# Side-chain swaps in an antibody against an HPF/RaiA family protein

The target is an HPF/RaiA family ribosome-associated protein from Alphaproteobacteria.

Target sequence: MLVQINSDNNINAGEGFIADIEANLRERLSRYEDRLTRVEVHLRDVNAASNVGDDKQCTIEVRPNGLGPLTVTDAAGTVPQALAGATSKVLVALERTFGKLTSRKGH

Starting Fv, with heavy chain (HC) and light chain (LC) each numbered sequentially: VH: EVQLVQSGAEVKKPGSSVKVSCKASGYSFSDYWLSWVRQAPGQGLEWMGEINPGTGSTYYAQKFQGRVTITADESTSTAYMELSSLRSEDTAVYYCARKDQELGYAFGYWGQGTLVTVSS VL: NFMLTQPHSVSESPGKTVTISCTRSSGSIDDAVVQWYQQRPGSAPTTVIYRDDERRSGVPDRFSGSIDSSSNSASLTISGLKTEDEADYYCQSYDDDNEGSVFGGGTKLTVL

Co-folded model of the target and the binder:
């Protein structure tokens, strides 16, 4: 499973912070590791000029086997919070999808 | 209500380009992948490519790689498909279609289609 | 690239049952979900079955989908056929290796 972290110009994330995000994401997605070819994370500050509270956006694109790319988005006041929310959404989406495929295996 | 409204029919000469628009309404445009699918007269459906309007990520069918460009404008909730170096076999109805996560990422909503005629 | 092969046409009488096959040419039918679309003349396709066997809201329960791993195929079954079921039907799966969607060739259903 390849993990990529991308951030826009308005997000200042150091190498250590990016590595921590990647490690956390790999752990939370670990039960799907054999069914995901790639995970991309996009971090965005959507309201940087207006300084509103939920201005950090995290979009997670995953490529589950047999579905093509699927994407979830969450926003929060901090990058870790937005990531946690988006990670929870992607886990729900993957459970619904792979639960179905696993039950149909061997037809 | 989810709607995808496409631009009108076009007649083109071989070697030219066409750009078809797909205006989305009734949902959060940036949250759903949009595909382009074409259908030549009397023929089946052929997937061309797709875009995530929120990230700009694109995937193209190998057959169209280098000739097709898919873009999106979040501010107008409009996706575009441009096909270059047109040939007579590109005569088809072109659809935009939204991938719908509620439907297991099946194409849940389709535009009305845009007829592009390439006269030889 | 894999292909999804459907019969060009099928026909059956009102009230009877028809099955439209969708056979995958390489790799396993179990590697991807299978979607089914109905297209009436002059109209865009509509989803009738998704995730192999789930009906879209508003689709009659006489429509069903199934997977047969031993024949490497999916099937759309329509029981109690009605004249309104006359349409073209397409299966669709995702091709991981080529990162794109694949449609079957389509099947014209005629209700005699």
């Amino acid at each position: 499973m390849l993990v990529q972290i991308n951030s826009d110009n308005n997000i200042n994330a150091g190498e250590g912070f990016i590595a921590d995000i990647e490690a956390n994401l790999r752990e939370r997605l670990s039960r799907y590791e054999d069914r995901l070819t790639r995970v991309e994370v996009h971090l965005r500050d959507v309201n940087a000029a207006s300084n509103v509270g939920d201005d950090k956006q995290c979009t997670i694109e995953v490529r589950p086997n047999g579905l093509g790319p699927l994407t979830v988005t969450d926003a929060a006041g901090t990058v870790p919070q937005a990531l946690a929310g988006a990670t929870s959404k992607v886990l729900v989406a993957l459970e619904r999808t792979f639960g179905k495929l696993t039950s149909r295996k061997g037809h | 209500e989810v709607q995808l409204v496409q631009s009108g029919a076009e007649v083109k000469k071989p070697g030219s380009s066409v750009k078809v628009s797909c205006k989305a309404s009734g949902y959060s445009f940036s949250d759903y992948w949009l595909s382009w699918v074409r259908q030549a007269p009397g023929q089946g459906l052929e997937w061309m490519g797709e875009i995530n309007p929120g990230t700009g990520s694109t995937y193209y069918a190998q057959k169209f790689q280098g000739r097709v460009t898919i873009t999106a404008d979040e501010s107008t909730s409009t996706a575009y498909m441009e096909l270059s170096s047109l040939r007579s076999e590109d005569t088809a109805v072109y659809y935009c279609a939204r991938k719908d996560q509620e439907l297991g990422y099946a194409f849940g909503y389709w535009g009305q289609g845009t007829l592009v005629t390439v006269s030889s | 690239n894999f292909m999804l092969t459907q019969p060009h046409s099928v026909s059956e009488s009102p009230g009877k049952t028809v099955t439209i096959s969708c056979t995958r040419s390489s790799g396993s039918i179990d590697d991807a979900v299978v979607q089914w679309y109905q297209q009436r003349p002059g109209s865009a396709p509509t989803t009738v079955i998704y995730r192999d066997d789930e009906r879209r809201s508003g689709v009659p329960d006489r429509f069903s989908g199934s997977i047969d791993s031993s024949s490497n195929s999916a099937s759309l079954t329509i029981s109690g056929l009605k004249t309104e079921d006359e349409a073209d039907y397409y299966c669709q799966s995702y091709d991981d290796d080529n990162e794109g969607s694949v449609f079957g060739g389509g099947t014209k259903l005629t209700v005699l």

All structures and binding effects here come from a prediction model, not from laboratory measurements.

## Trial 1: LC Y94Q

LC Y94, in CDR-L3, hydrogen-bonds to target R63 and lies against target loop G66–P69. With LC Y94Q, the modelled complex seems more loosely bound. No reliable pose emerges, so any structural explanation is a guess. The starting design remains the baseline.

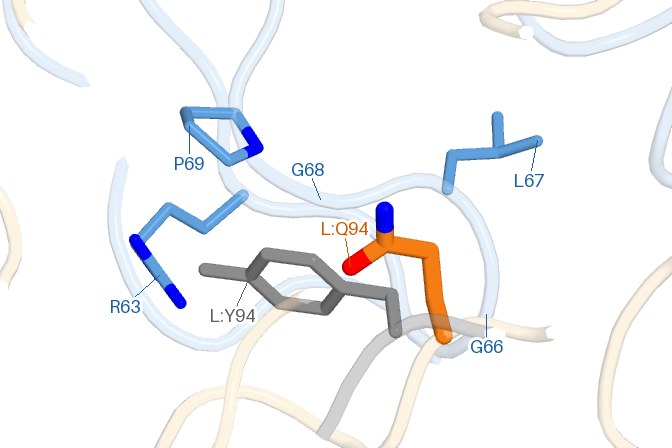
LC Y94Q beside target R63 and G66–P69, with the old side chain gray, the new one orange and target residues blue. Only one of the repeated predictions is pictured each time, with dashes for its possible hydrogen bonds; a bond that most other predictions lack is treated as absent in the text.

## Trial 2: HC S57M

HC S57, in CDR-H2, only grazes target E40 and E61. The model says HC S57M leaves the interface about as strong. Methionine merely brushes target E61, suggesting a peripheral position. The baseline stays.

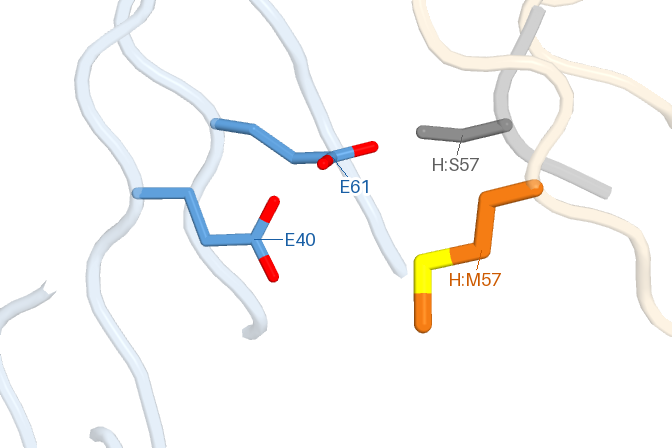
HC S57M near target E40 and E61.

## Trial 3: HC G104V and LC A32M

HC G104 (CDR-H3) skims target L67, and LC A32 (CDR-L1) rests on target G66. Computationally, the double swap binds less favorably than the baseline and is dropped. The pose is uncertain, though larger side chains may crowd this loop.

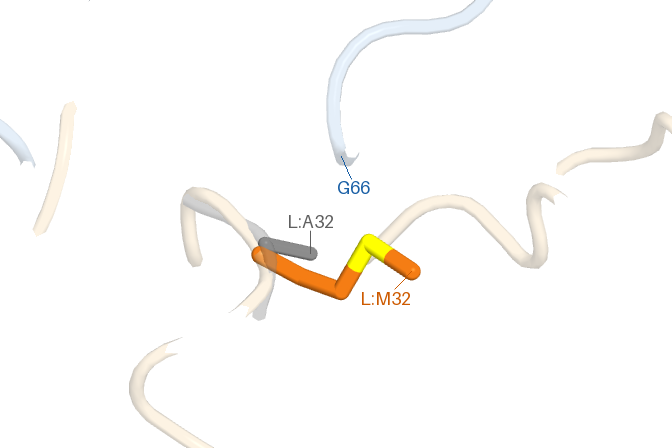
LC A32M by target G66, with the variant laid onto the earlier pose.

## Trial 4: HC N52T and HC Y105N

HC N52 (CDR-H2) hydrogen-bonds to target T71, while HC Y105 (CDR-H3) leans on target L70. With both swaps, the predicted complex seems far more tightly bound and becomes the baseline.

HC T52 hardly reaches target T71, but HC N105 hydrogen-bonds to the backbone of target L67, G68 and P69. HC Q101 now meets target L70 and A93. A small amide, able to donate and accept hydrogen bonds, plausibly suits exposed loop backbone, although this trial cannot separate the swaps.

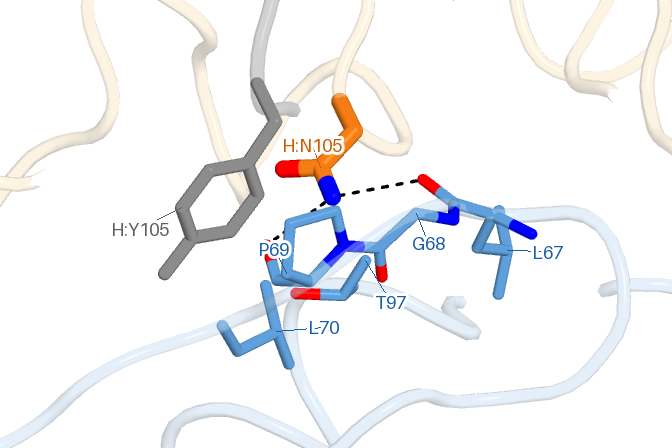
HC Y105N among target L67–L70 and T97.

## Trial 5: HC S30L, HC W33F and HC Q101H

In CDR-H1, HC S30 has no lasting contact, while HC W33 touches target E61, P69 and L70 and hydrogen-bonds to T71. HC Q101 (CDR-H3) contacts target L70 and A93. The model says these swaps strengthen the interface, and all carry forward.

HC L30 lies against target T73 and bonds to it through its own backbone. HC F33 keeps the ring contacts, resting on target T71 without the hydrogen bond. HC H101 gains a backbone bond with target T97, and HC D31 a salt bridge with target K89. CDR-H1 may fit the target strand better, but no single swap earns the credit.

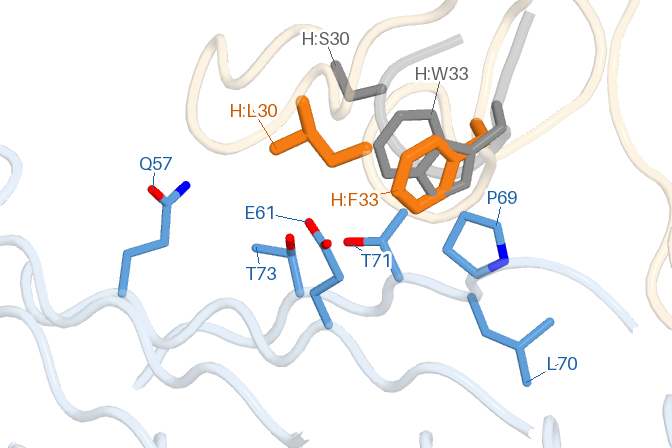
HC W33F and HC S30L facing target E61, P69–T71 and T73.

## Trial 6: HC D31Y

HC D31, in CDR-H1, pairs with target K89 and hydrogen-bonds to the target T73 backbone. Computationally, HC D31Y binds far less favorably than the baseline and is discarded. Tyrosine reaches target Q57, T71 and T73, but the salt bridge disappears and HC L30 loses hold of target T73. A short, negative side chain likely anchors this loop better.

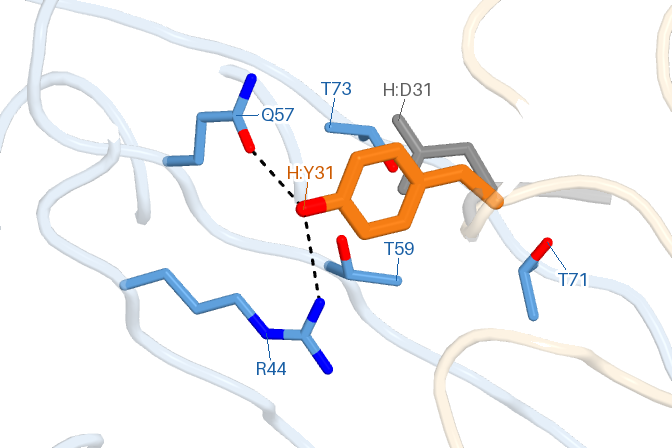
HC D31Y near target Q57, T71 and T73, with the old binder laid onto the new pose.

## Trial 7: LC Y94L

LC Y94 bonds to target R63 and covers target L67–P69. With LC Y94L, the modelled complex seems much more loosely bound, so tyrosine stays. Leucine keeps target L67 and G68 but loses R63 and P69, and HC Y59 loses contacts too. Lacking a polar tip, leucine may unsettle the network around target R63.

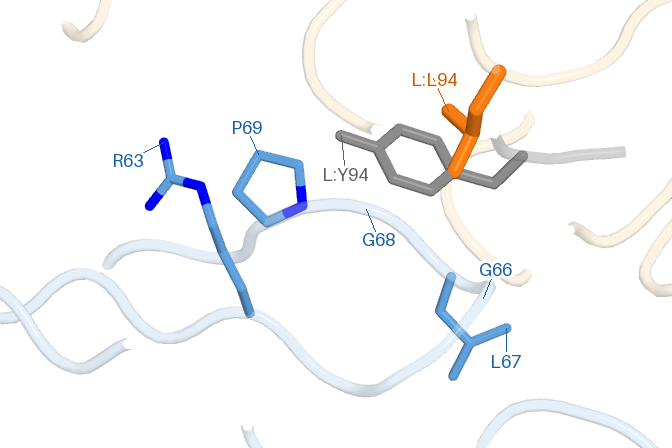
LC Y94L beside target R63 and G66–P69.

## Trial 8: HC T52N

HC T52 hydrogen-bonds to target E61 and touches target T71. The model says HC T52N, which restores the starting residue, strengthens the interface. This becomes the baseline.

Asparagine bonds to both target E61 and T71, a bridge that probably explains the gain. It also suggests that HC Y105N drove trial 4, although the surroundings have since changed.

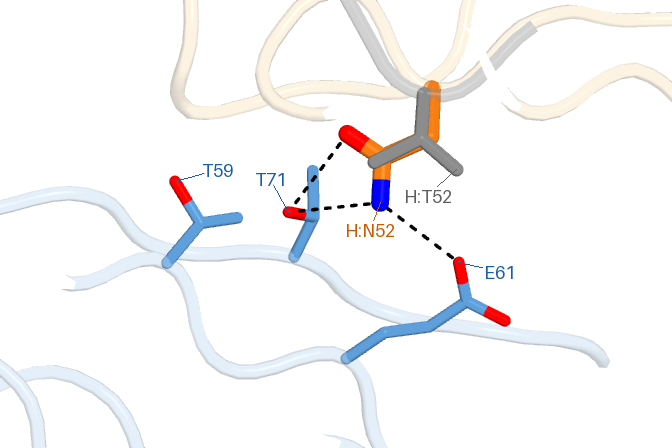
HC T52N facing target T59, E61 and T71.

## Trial 9: HC T55Q

HC T55, in CDR-H2, sits against target H42 and T59. Computationally, HC T55Q binds comparably to the baseline and is not kept. Glutamine retains only target H42, while a new bond from HC S57 to target E61 may compensate.

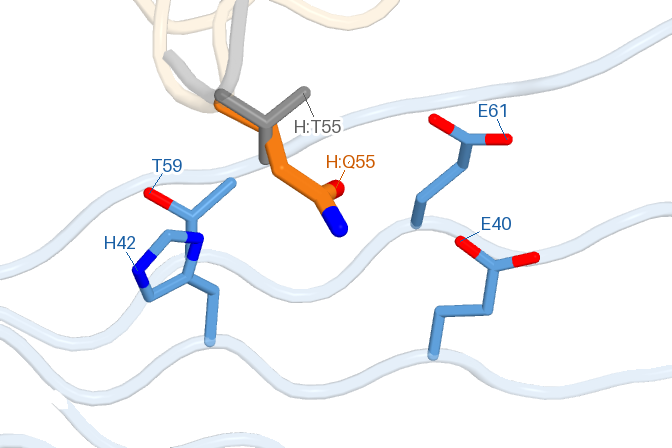
HC T55Q near target H42, T59 and E61.

## Trial 10: HC L30V and LC R51N

HC L30 touches target T73. LC R51, in CDR-L2, bonds to the backbone of target R96 and T97 and contacts F98 and L101. With both swaps, the predicted complex seems looser, and the baseline stands.

HC V30 makes only glancing contact, and HC D31 loses its salt bridge. LC N51 bonds to target T97 and touches K100. Both replacements may be too short to preserve the earlier fit.

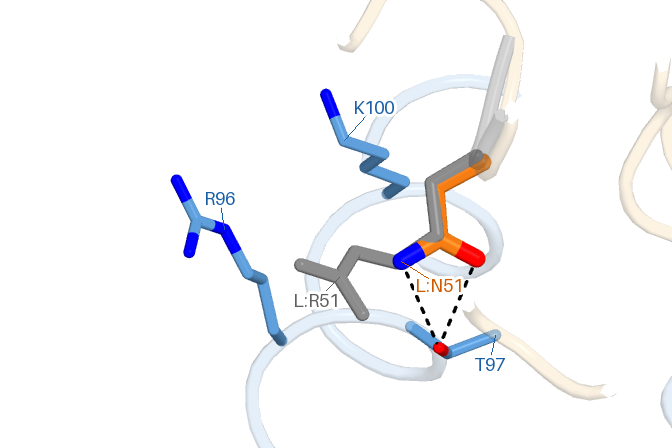
LC R51N near target R96, T97 and K100, with the old binder laid onto the new pose.

## Trial 11: HC F33Y, LC R51F and LC D96E

HC F33 covers target E61 and P69–T71, and LC R51 holds the target helix end. LC D96 (CDR-L3) touches target N65 and bonds to the G66 backbone. The model says these swaps weaken the interface, so none is kept.

HC Y33 bonds to target E61 but leaves L70. LC F51 meets target L67, T97 and L101 without hydrogen bonds, and LC E96 only skims the surface. The lost bonds to target backbone are a plausible cause.

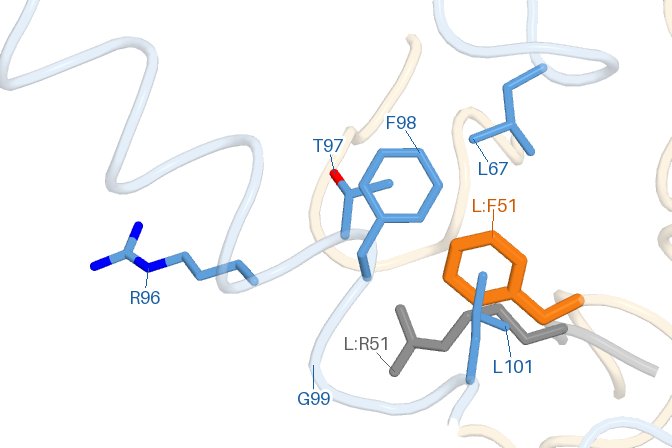
LC R51F among target L67, R96–G99 and L101.

## Trial 12: HC L30P and HC F33W

HC L30 rests on target T73, and HC F33 on target E61 and P69–T71. Computationally, this variant binds far less favorably than the baseline and is dropped.

Proline makes no stable contact. Tryptophan bonds to target T71, but HC N52 loses its own bond there and HC D31 releases target T73 and K89. Proline's rigidity, tryptophan's bulk or both may disturb CDR-H1.

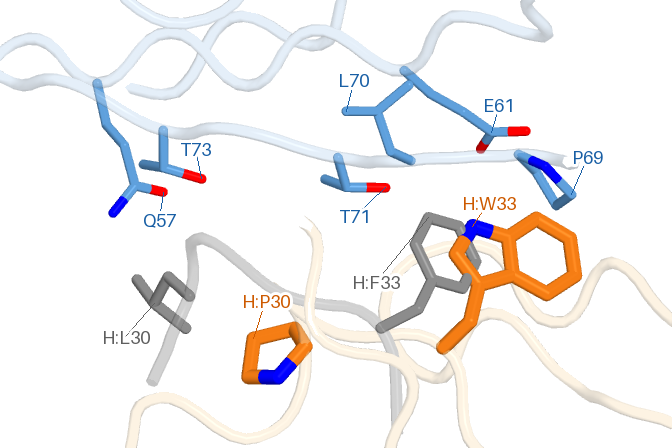
HC F33W and HC L30P facing target E61, P69–T71 and T73.

## Trial 13: LC A32S

LC A32 touches target G66, and its backbone bonds to target K105. With LC A32S, the modelled complex seems about as tightly bound, so alanine stays. Serine loses that bond but keeps target G66, probably because it is similarly small.

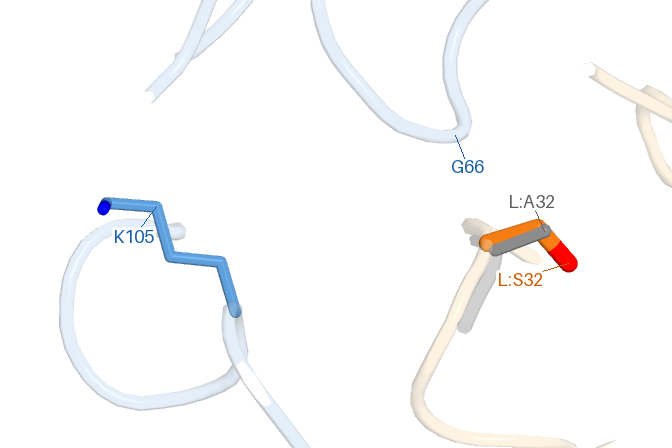
LC A32S beside target G66 and K105.

## Trial 14: HC S57K, HC K99S and LC A32S

HC S57 has no persistent partner, HC K99 (CDR-H3) grazes target G68 and P69, and LC A32 meets target G66 and K105. The model says the swaps leave interface strength essentially intact. The baseline is unchanged.

HC K57 forms a salt bridge with target E40 but approaches target R38, so attraction and repulsion may cancel. HC S99 has no lasting contact, and LC S32 keeps both partners.

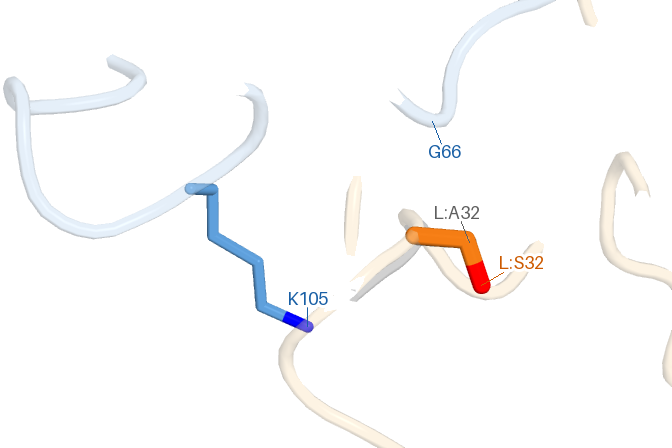
LC A32S in this variant, with target G66 and K105.

## Trial 15: HC Y59F, HC G104A and LC Y94E

HC Y59 (CDR-H2) bonds to target E61 and R63, and HC G104 brushes target L67 and T97. LC Y94 engages target R63 and L67–P69. Computationally, the variant binds comparably to the baseline and is not adopted.

HC F59 still touches target R63, HC A104 remains marginal, and LC E94 keeps only target L67 and G68. The contacts do not explain why losing hydrogen bonds costs so little, though glutamate's charge might suit nearby target R63.

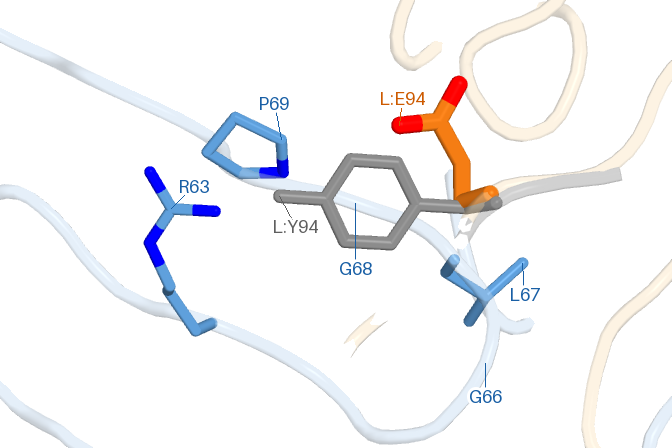
LC Y94E beside target R63 and G66–P69.

## Trial 16: HC L103Y, LC D30G and LC D52N

HC L103 (CDR-H3) has no regular contact. LC D30 (CDR-L1) shares a backbone bond with target G106, and LC D52 (CDR-L2) forms a salt bridge with target K105. With these swaps, the predicted complex seems about as tightly bound, and the baseline stays.

HC Y103 finds no partner, and both LC interactions vanish, suggesting that these links to the target's tail contribute little.

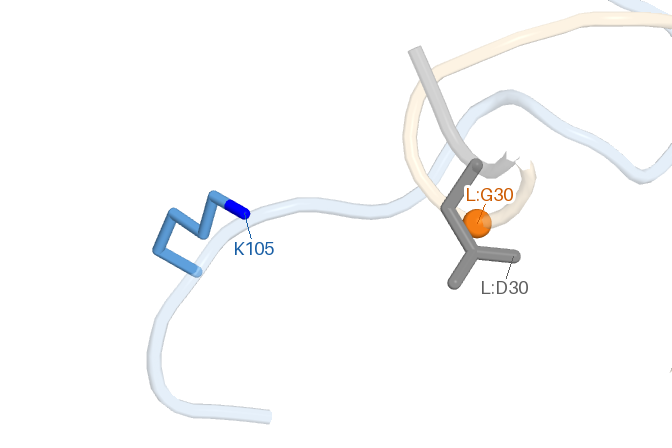
LC D30G near target K105.

## Trial 17: HC G54R, LC R51Y and LC Y94K

HC G54 (CDR-H2) lightly touches target R44, Q57, T59 and T73. LC R51 grips the backbone of target R96 and T97, and LC Y94 bonds to target R63. The model says these swaps greatly weaken the interface, so they are discarded.

The pose shifts, and HC D31 loses its salt bridge. HC R54 bonds to target Q57 and T59 but lies near positive R44. LC Y51 bonds to target T97 only, and LC K94 loses target R63 and P69. Charge repulsion may contribute, but no swap is isolated.

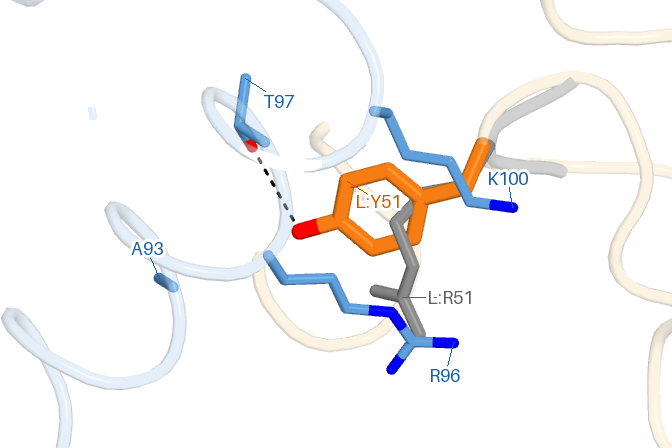
LC R51Y near target A93, R96, T97 and K100, with the old binder laid onto the new pose.

## The best design and what the predictions favor

The trial 8 design ranks highest and is predicted to bind far better than the start. It carries HC S30L, W33F, Q101H and Y105N, with the LC unchanged.

Final sequence: VH: EVQLVQSGAEVKKPGSSVKVSCKASGYSFLDYFLSWVRQAPGQGLEWMGEINPGTGSTYYAQKFQGRVTITADESTSTAYMELSSLRSEDTAVYYCARKDHELGNAFGYWGQGTLVTVSS VL: NFMLTQPHSVSESPGKTVTISCTRSSGSIDDAVVQWYQQRPGSAPTTVIYRDDERRSGVPDRFSGSIDSSSNSASLTISGLKTEDEADYYCQSYDDDNEGSVFGGGTKLTVL

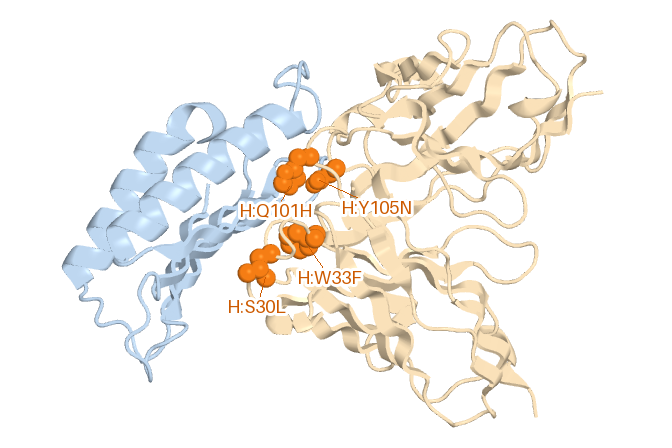
The final complex, with the target pale blue, the binder pale orange and side chains that differ from the start as orange spheres.

The predictions favor compact polar groups along the target's central loop and strands: asparagine at HC 105 for the target L67–P69 backbone, asparagine at HC 52 to bridge target E61 and T71, and aspartate at HC 31 for target K89. Single swaps support the latter two. HC L30, F33 and H101 are favored as a group, supplying packing against target T73, P69–T71 and A93 respectively.

On the LC, the predictions favor tyrosine at 94, beside target R63, although glutamate is tolerated in one combination. They also lean toward arginine at LC 51 for the helix-end backbone and small residues at LC 32 and HC 104, though the losses there all involve combined swaps.

They disfavor glutamine or leucine at LC 94, CDR-H1 changes that break the salt bridge to target K89, and possibly positive charge near target R44 or R63. The swaps tried at HC 55, HC 57 and along the target's tail bring no predicted gain.